# Redesigning a minibinder against 2'-deoxynucleoside 5'-phosphate N-hydrolase 1

The target is 2'-deoxynucleoside 5'-phosphate N-hydrolase 1.

Target sequence: MKIFVTHAKSFDFENELYAPLRNSQLAKEHQLIFPEEGERKRTKDSIQECGVVLAEVSYPSTGSGIEIGWANALDKPIIAIYKSGSKISSSLEYVTQAVISYKNIHELPELIAQELKKVGHIKHSE

Starting binder: SRLRRAFEGTFELAREADAEDPGFSPEARAAFDDFMENVLGNPDITDDQAYAAAAEVLDEAEEELQ

The two are predicted to dock like this:
């Protein structure tokens, strides 16, 4: 499954998000699309090719908000992750029910894999 | 509808981020607000029309951030 990873640019996402995910079992079983790497594509096209959007929402970002908007417009499931203790938007609960807090990024691959199984079961029952 | 609530949530997330760290042009910001007030709140707009309007707002906002 292709997973589009959206996030703010205001933190060290290459080391705090991309590297741990790339080195995890999740990246062995799925294709992670890191939008700040490689050839620039239109967001709509990139998300259309993916089965799910993984949204790191610890930091405010207008660009990530646009990417989340495309996920909704294209009817893609969204898994939100955030650093424990971060102040996150109350609007998130209307965007997705799949919300995961973490203290250690290495907790996430298994938790995300569990949420991905749920996405496969409920996409047509809405 | 559930669809309209999802759009409301996602557009609110983008607007809240813009309020804390402005990244949208005044025009994009106004387009987001107009969509929230006049498309999502209008029962005469079909879900297909709401999708099309959302896509236009997102396309314009993305081009301005690029």

Every structure here is computed, and every binding outcome is inferred from those structures rather than measured.

## The contact faces of helices 1 and 3

The first variant changes Glu12 to Asp in the binder's helix 1, where the glutamate hydrogen-bonds to the target's Ser91. It scores level with the starting design and is set aside. The shorter aspartate only grazes Ser91, which suggests that this hydrogen bond contributes little.

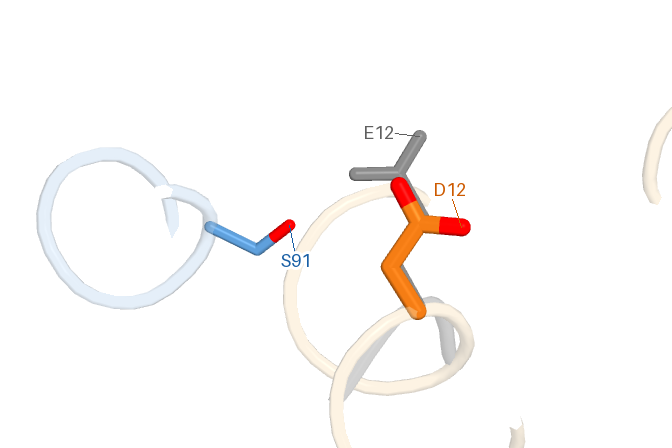
Glu12 to Asp beside Ser91, with the old side chain in gray, the new one in orange and the target in blue. In every panel, a dashed line is a polar contact in that particular model; the text goes by what most predictions agree on, which may be fewer bonds.

In helix 3, the binder's Leu58 rests against the target's Ile66, Gly69 and Trp70. With Leu58 to Gln, the design is predicted to bind worse, so leucine stays. The variant has no reliable docked position, probably because a polar amide is a poor partner for this greasy patch.

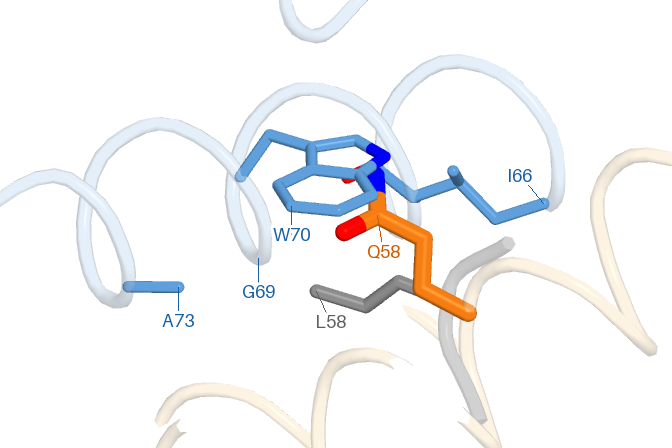
Leu58 to Gln, overlaid on the earlier design's pose, with the target's Ile66, Gly69, Trp70 and Ala73.

Thr10 to His replaces a helix 1 residue that nestles against the target's Ile68, Asn72 and Val95. The variant scores below the starting design and is dropped. Its placement on the target is uncertain, but a likely explanation is that the ring needs more room than this spot offers.

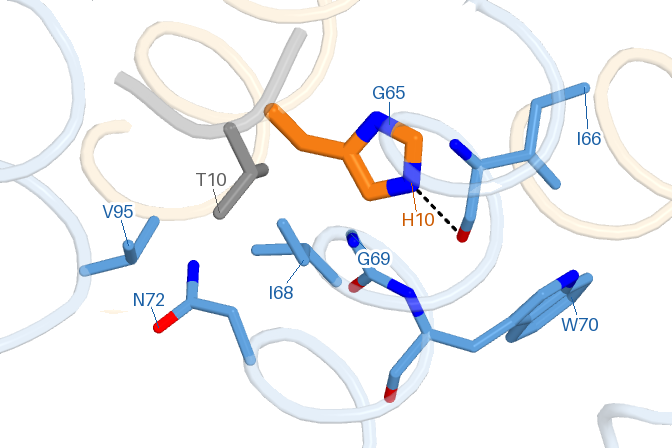
Thr10 to His, with target residues including Ile68, Asn72 and Val95.

Further along helix 1, Glu16 to Ile replaces a side chain that hydrogen-bonds to the target's Ser89 and Ser91. The modelled interaction gets weaker, and glutamate stays. No dependable pose emerges. Isoleucine cannot hydrogen-bond through its side chain, so it plausibly leaves the serines without a partner.

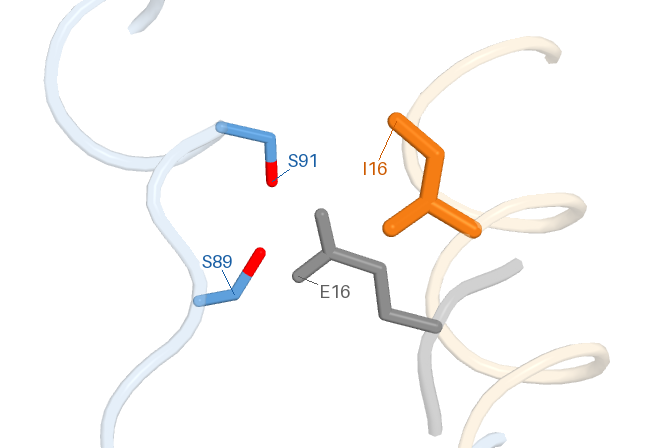
Glu16 to Ile beside the target's Ser89 and Ser91.

## Around the target's Asn72 and the 60–62 and 89–91 stretches

Tyr51 to Arg alters a helix 3 residue that leans on the target's Ala73. This variant is predicted to bind better and becomes the best design so far. Arginine hydrogen-bonds to the backbone of the target's Asn72 and Ala73, while the binder's Thr10 loses its packing with Asn72 and Val95. Backbone carbonyls near the end of a helix often lack partners, and a long, positive hydrogen-bond donor probably serves them better than tyrosine does.

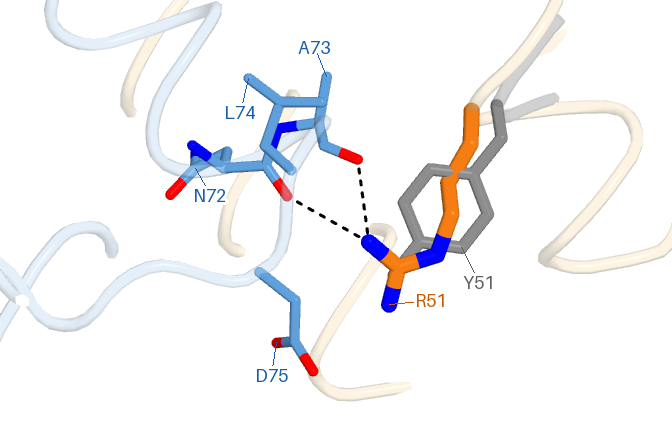
Tyr51 to Arg with the target's Asn72, Ala73, Leu74 and Asp75.

The binder's Ala17, in helix 1, sits against the target's Pro60, Ser61 and Thr62. Ala17 to Gly makes no clear difference to the score and is not kept. Glycine hardly reaches those residues, and the binder's Asp18 stops packing against Thr62, but the backbone of its Ala14 gains a hydrogen bond there. The gains and losses may cancel.

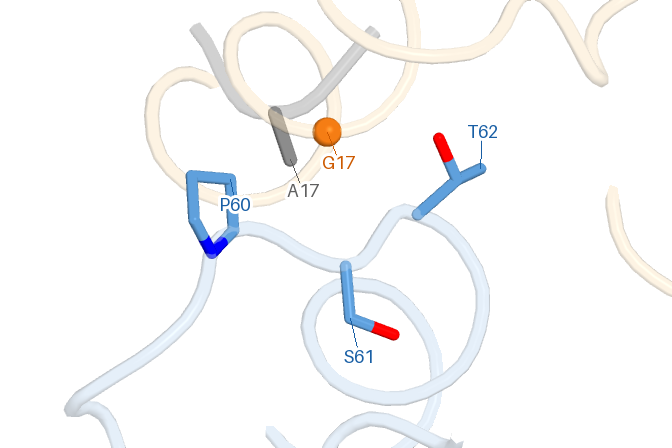
Ala17 to Gly beside the target's Pro60, Ser61 and Thr62.

Next comes Glu12 to Gln. In the best design so far, this binder glutamate simply lies against the target's Ser91. The modelled interaction is essentially unchanged, so glutamate remains. Glutamine makes the same contact, and together with the aspartate variant this suggests that neither length nor charge matters much here.

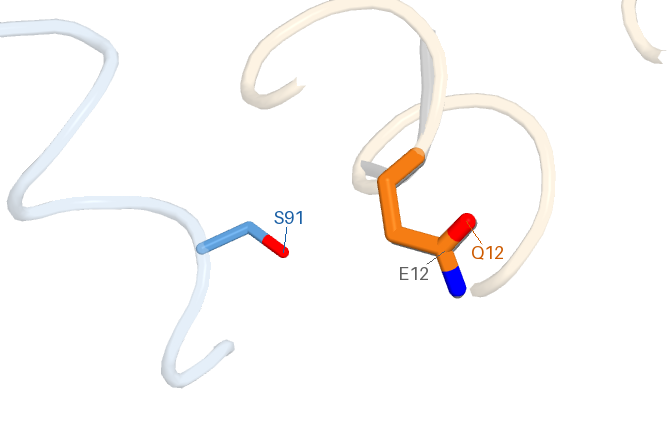
Glu12 to Gln next to the target's Ser91.

One variant combines Thr10 to Ala with Ala61 to Met. The binder's Thr10 currently touches the target's Ile68 and Gly69 and hydrogen-bonds to Asn72, while Ala61, in helix 3, touches Ile66. The pair scores about even with the best design so far, and neither is adopted. Ala10 keeps only the Ile68 contact, and Met61 still meets Ile66. Both could be harmless, or one could offset the other.

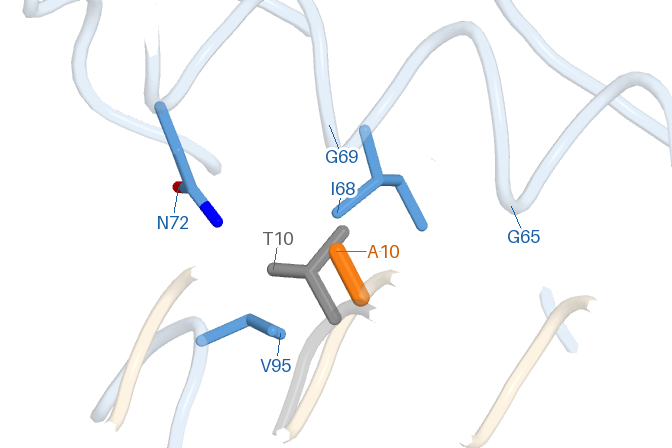
Thr10 to Ala, with target residues including Ile68, Gly69 and Asn72.

Thr10 to Ser revisits that binder threonine and its contacts with the target's Ile68, Gly69 and Asn72. The modelled interaction gets stronger, and serine is carried forward. It retains the Ile68 contact and the Asn72 hydrogen bond, and the binder's Ala6 now reaches Asn72 too, although two helix 3 contacts with the target's Ile66 lapse. Shedding a methyl group while keeping the hydroxyl may let helix 1 settle more comfortably.

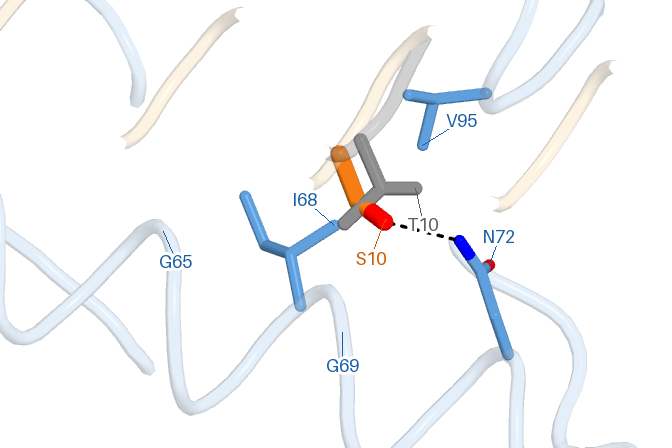
Thr10 to Ser, with target residues including Ile68, Gly69 and Asn72.

## Helix 1 along the target's surface

Ala14 to Phe changes the helix 1 residue that lies against the target's Gly65. The design is predicted to bind worse, and alanine stays. The ring contacts the target's Thr62 instead, and across the interface the binder's Asp59 loses its salt bridge to the target's Arg42. A glycine lets a partner helix come very close, so a bulky residue opposite it probably forces the binder to shift.

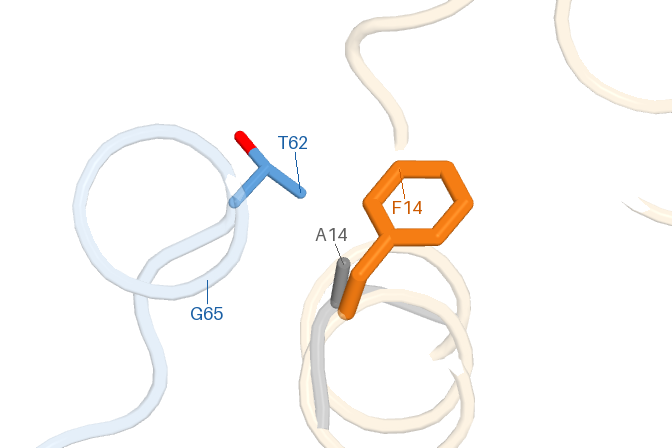
Ala14 to Phe with the target's Thr62 and Gly65.

The binder's Ser10 touches the target's Ile68 and hydrogen-bonds to Asn72. Changing Ser10 to Met gives a variant that scores below the best design so far and is discarded. Methionine lies against Ile68 and Gly69, but the hydrogen bond disappears, as does the contact between the binder's Ala6 and Asn72. As with histidine, the side chain seems too large for the site.

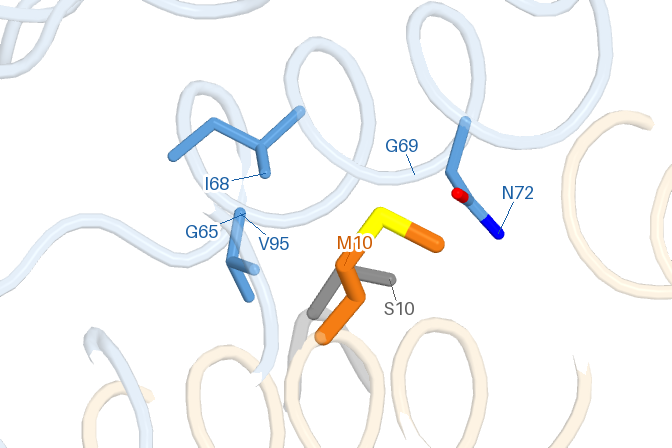
Ser10 to Met, with target residues including Ile68, Gly69 and Asn72.

Phe7 to Lys arrives together with Gln66 to Asp. The binder's Phe7, in helix 1, covers the target's Asn72 and Ala73, whereas Gln66, at its tail, has no lasting contact. The modelled interaction gets much weaker, and both are rejected. No trustworthy pose is found. Trading an interface ring for a charge is the likelier cause, though neither replacement is tested alone.

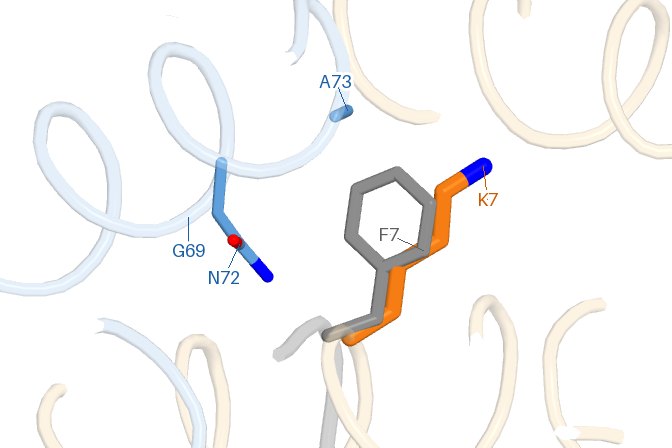
Phe7 to Lys with the target's Gly69, Asn72 and Ala73.

Ala17 to Gly returns, now in a binder carrying Ser10, with the alanine still against the target's Pro60, Ser61 and Thr62. The variant scores above the best design so far and takes its place. Glycine again only brushes those residues, but the binder's Glu20 picks up Pro60, and its Leu13 moves from the target's Ser91 to Ile68. Since this replacement was neutral earlier, the extra room may help only once serine has altered how helix 1 sits.

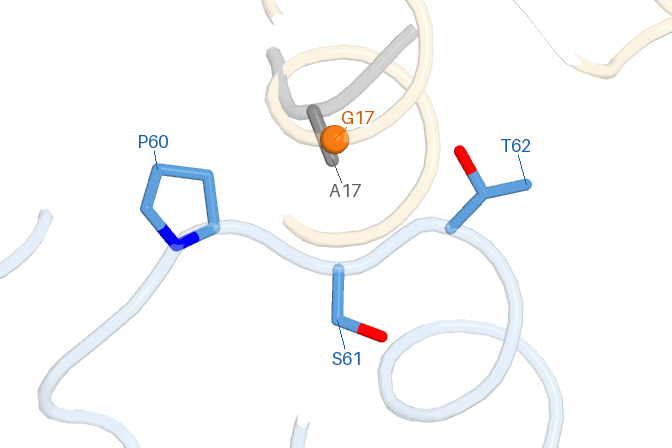
Ala17 to Gly with the target's Pro60, Ser61 and Thr62.

## The loop after helix 1 and the flanking helices

Gly23 to Leu adds a side chain at a binder loop position with no persistent target contact. Predicted binding holds steady, and the replacement is left out. The leucine just skims the target's Thr62, apparently too lightly to matter.

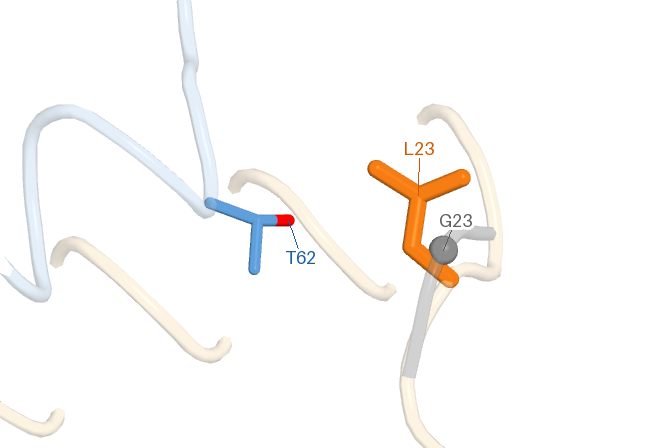
Gly23 to Leu near the target's Thr62.

Its neighbor in the binder's loop, Phe24, presses on the target's Thr62. Phe24 to Leu scores about the same, so phenylalanine remains. Leucine preserves the contact, suggesting that a nonpolar side chain need not be aromatic to serve here.

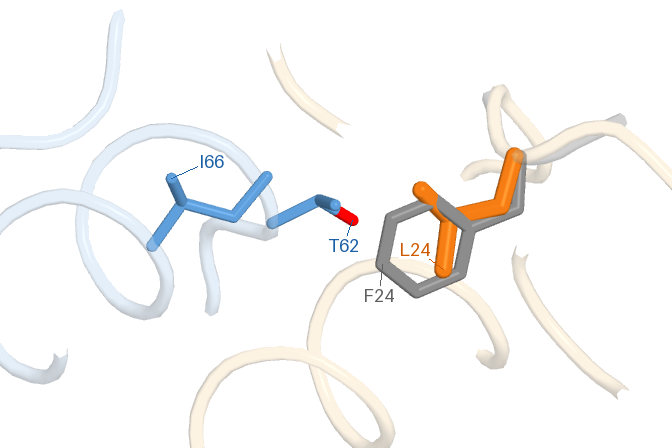
Phe24 to Leu with the target's Thr62 and Ile66.

Asp18 to Ser and Ala55 to Leu change both binder helices at once. Asp18 hydrogen-bonds through its backbone to the target's Thr62, and Ala55 touches the target's Trp70. This variant is predicted to bind worse and goes no further. Ser18 keeps the backbone bond, and Leu55 reaches Ala73 as well as Trp70, so the contacts do not explain the decline. Either replacement could be responsible.

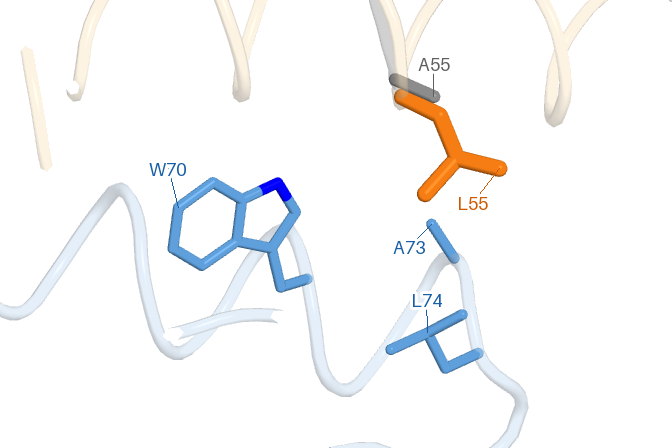
Ala55 to Leu with the target's Trp70, Ala73 and Leu74.

Ala50 to Met affects a helix 3 residue that makes no regular contact with the target. The score stays about where it was, and alanine is retained. Methionine finds no partner either, which probably explains the lack of effect.

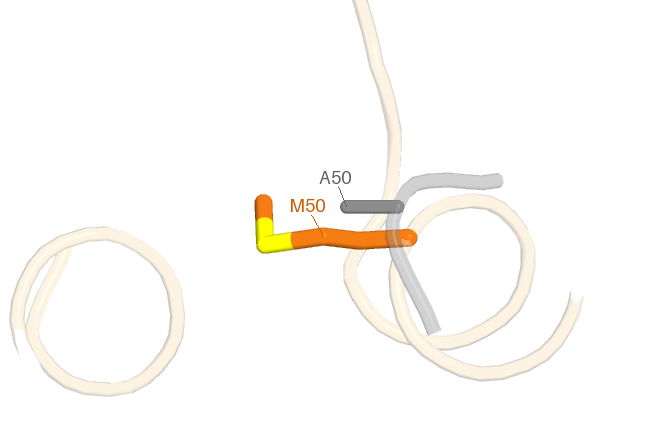
Ala50 to Met, with no target residue close enough to be drawn.

Back in helix 1, Leu13 to Lys replaces a side chain resting on the target's Ile68. The variant scores far below the best design so far and is dropped. Lysine leaves Ile68, lies against the target's Val57 and Gly65, and hydrogen-bonds to the Val57 backbone. That bond probably cannot repay the cost of burying a charge in largely nonpolar surroundings.

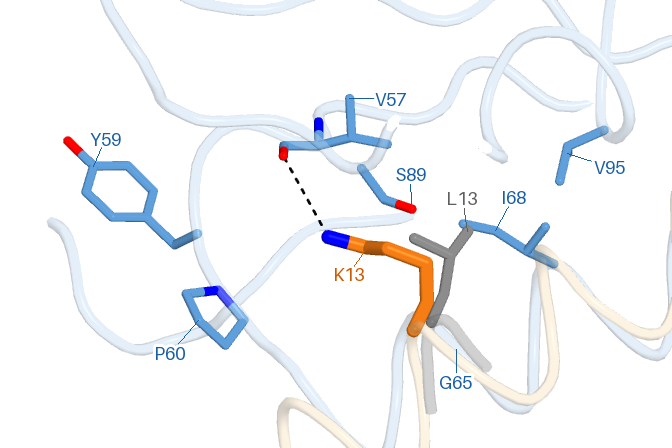
Leu13 to Lys, with target residues including Val57, Gly65 and Ile68.

Pro22 to Gly is paired with Gly23 to Leu, at two binder loop positions that have no stable hold on the target. The modelled interaction gets stronger, and both are kept. Gly22 makes no lasting contact, but Leu23 now sits against the target's Thr62, and the binder's Asp21 hydrogen-bonds to that threonine's backbone and side chain. Leucine alone was neutral, so swapping rigid proline for flexible glycine may let the loop reshape around Thr62. Whether Gly22 would help without Leu23 is untested.

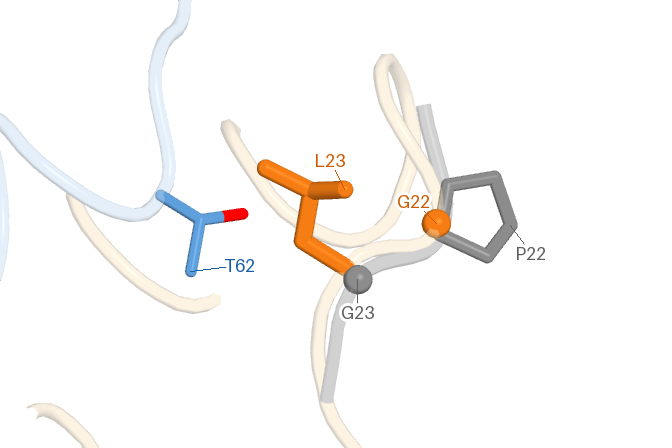
Pro22 to Gly and Gly23 to Leu near the target's Thr62.

## What the target wants from a binder

The best design overall carries Thr10 to Ser, Ala17 to Gly, Pro22 to Gly, Gly23 to Leu and Tyr51 to Arg. It is predicted to bind far better than the starting design, with a confidently modelled interface.

Final binder: SRLRRAFEGSFELAREGDAEDGLFSPEARAAFDDFMENVLGNPDITDDQARAAAAEVLDEAEEELQ

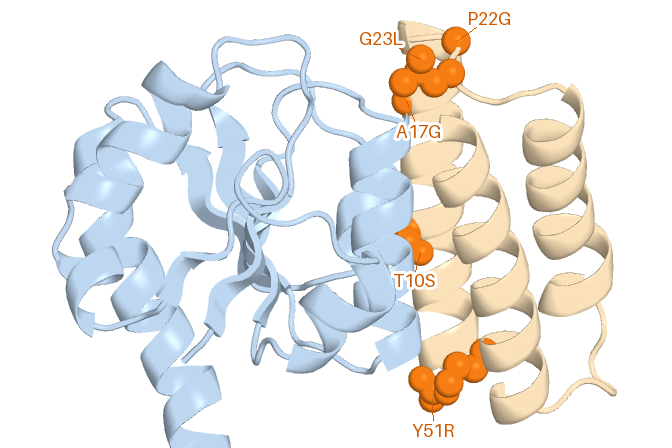
The final complex, with the target in pale blue, the binder in pale orange and the side chains that differ from the start as orange spheres.

The predictions favor small residues where the binder's helix 1 runs closest to the target: serine at 10 for Asn72, alanine at 14 opposite Gly65 and, with Ser10 present, glycine at 17. They favor nonpolar anchors too, with the binder's Leu13 on the target's Ile68, Leu58 on the Ile66–Trp70 patch, and probably Phe7 over Asn72 and Ala73.

Among polar contacts, they favor the binder's Glu16 beside the target's Ser89, and Arg51, which in the final model bonds to the target's Ala73 backbone and forms a salt bridge with Asp75. The binder's Asp59 and Glu62 engage the target's Arg42, Thr43 and Trp70, though neither is varied. Around the target's Thr62, the preferred binder loop combines Gly22 and Leu23. Binder positions 12, 24 and 50 tolerate the replacements tried.

The predictions argue against bulk at binder positions 10 and 14, against polar or charged side chains at the nonpolar anchors, and against a hydrophobic residue in place of Glu16.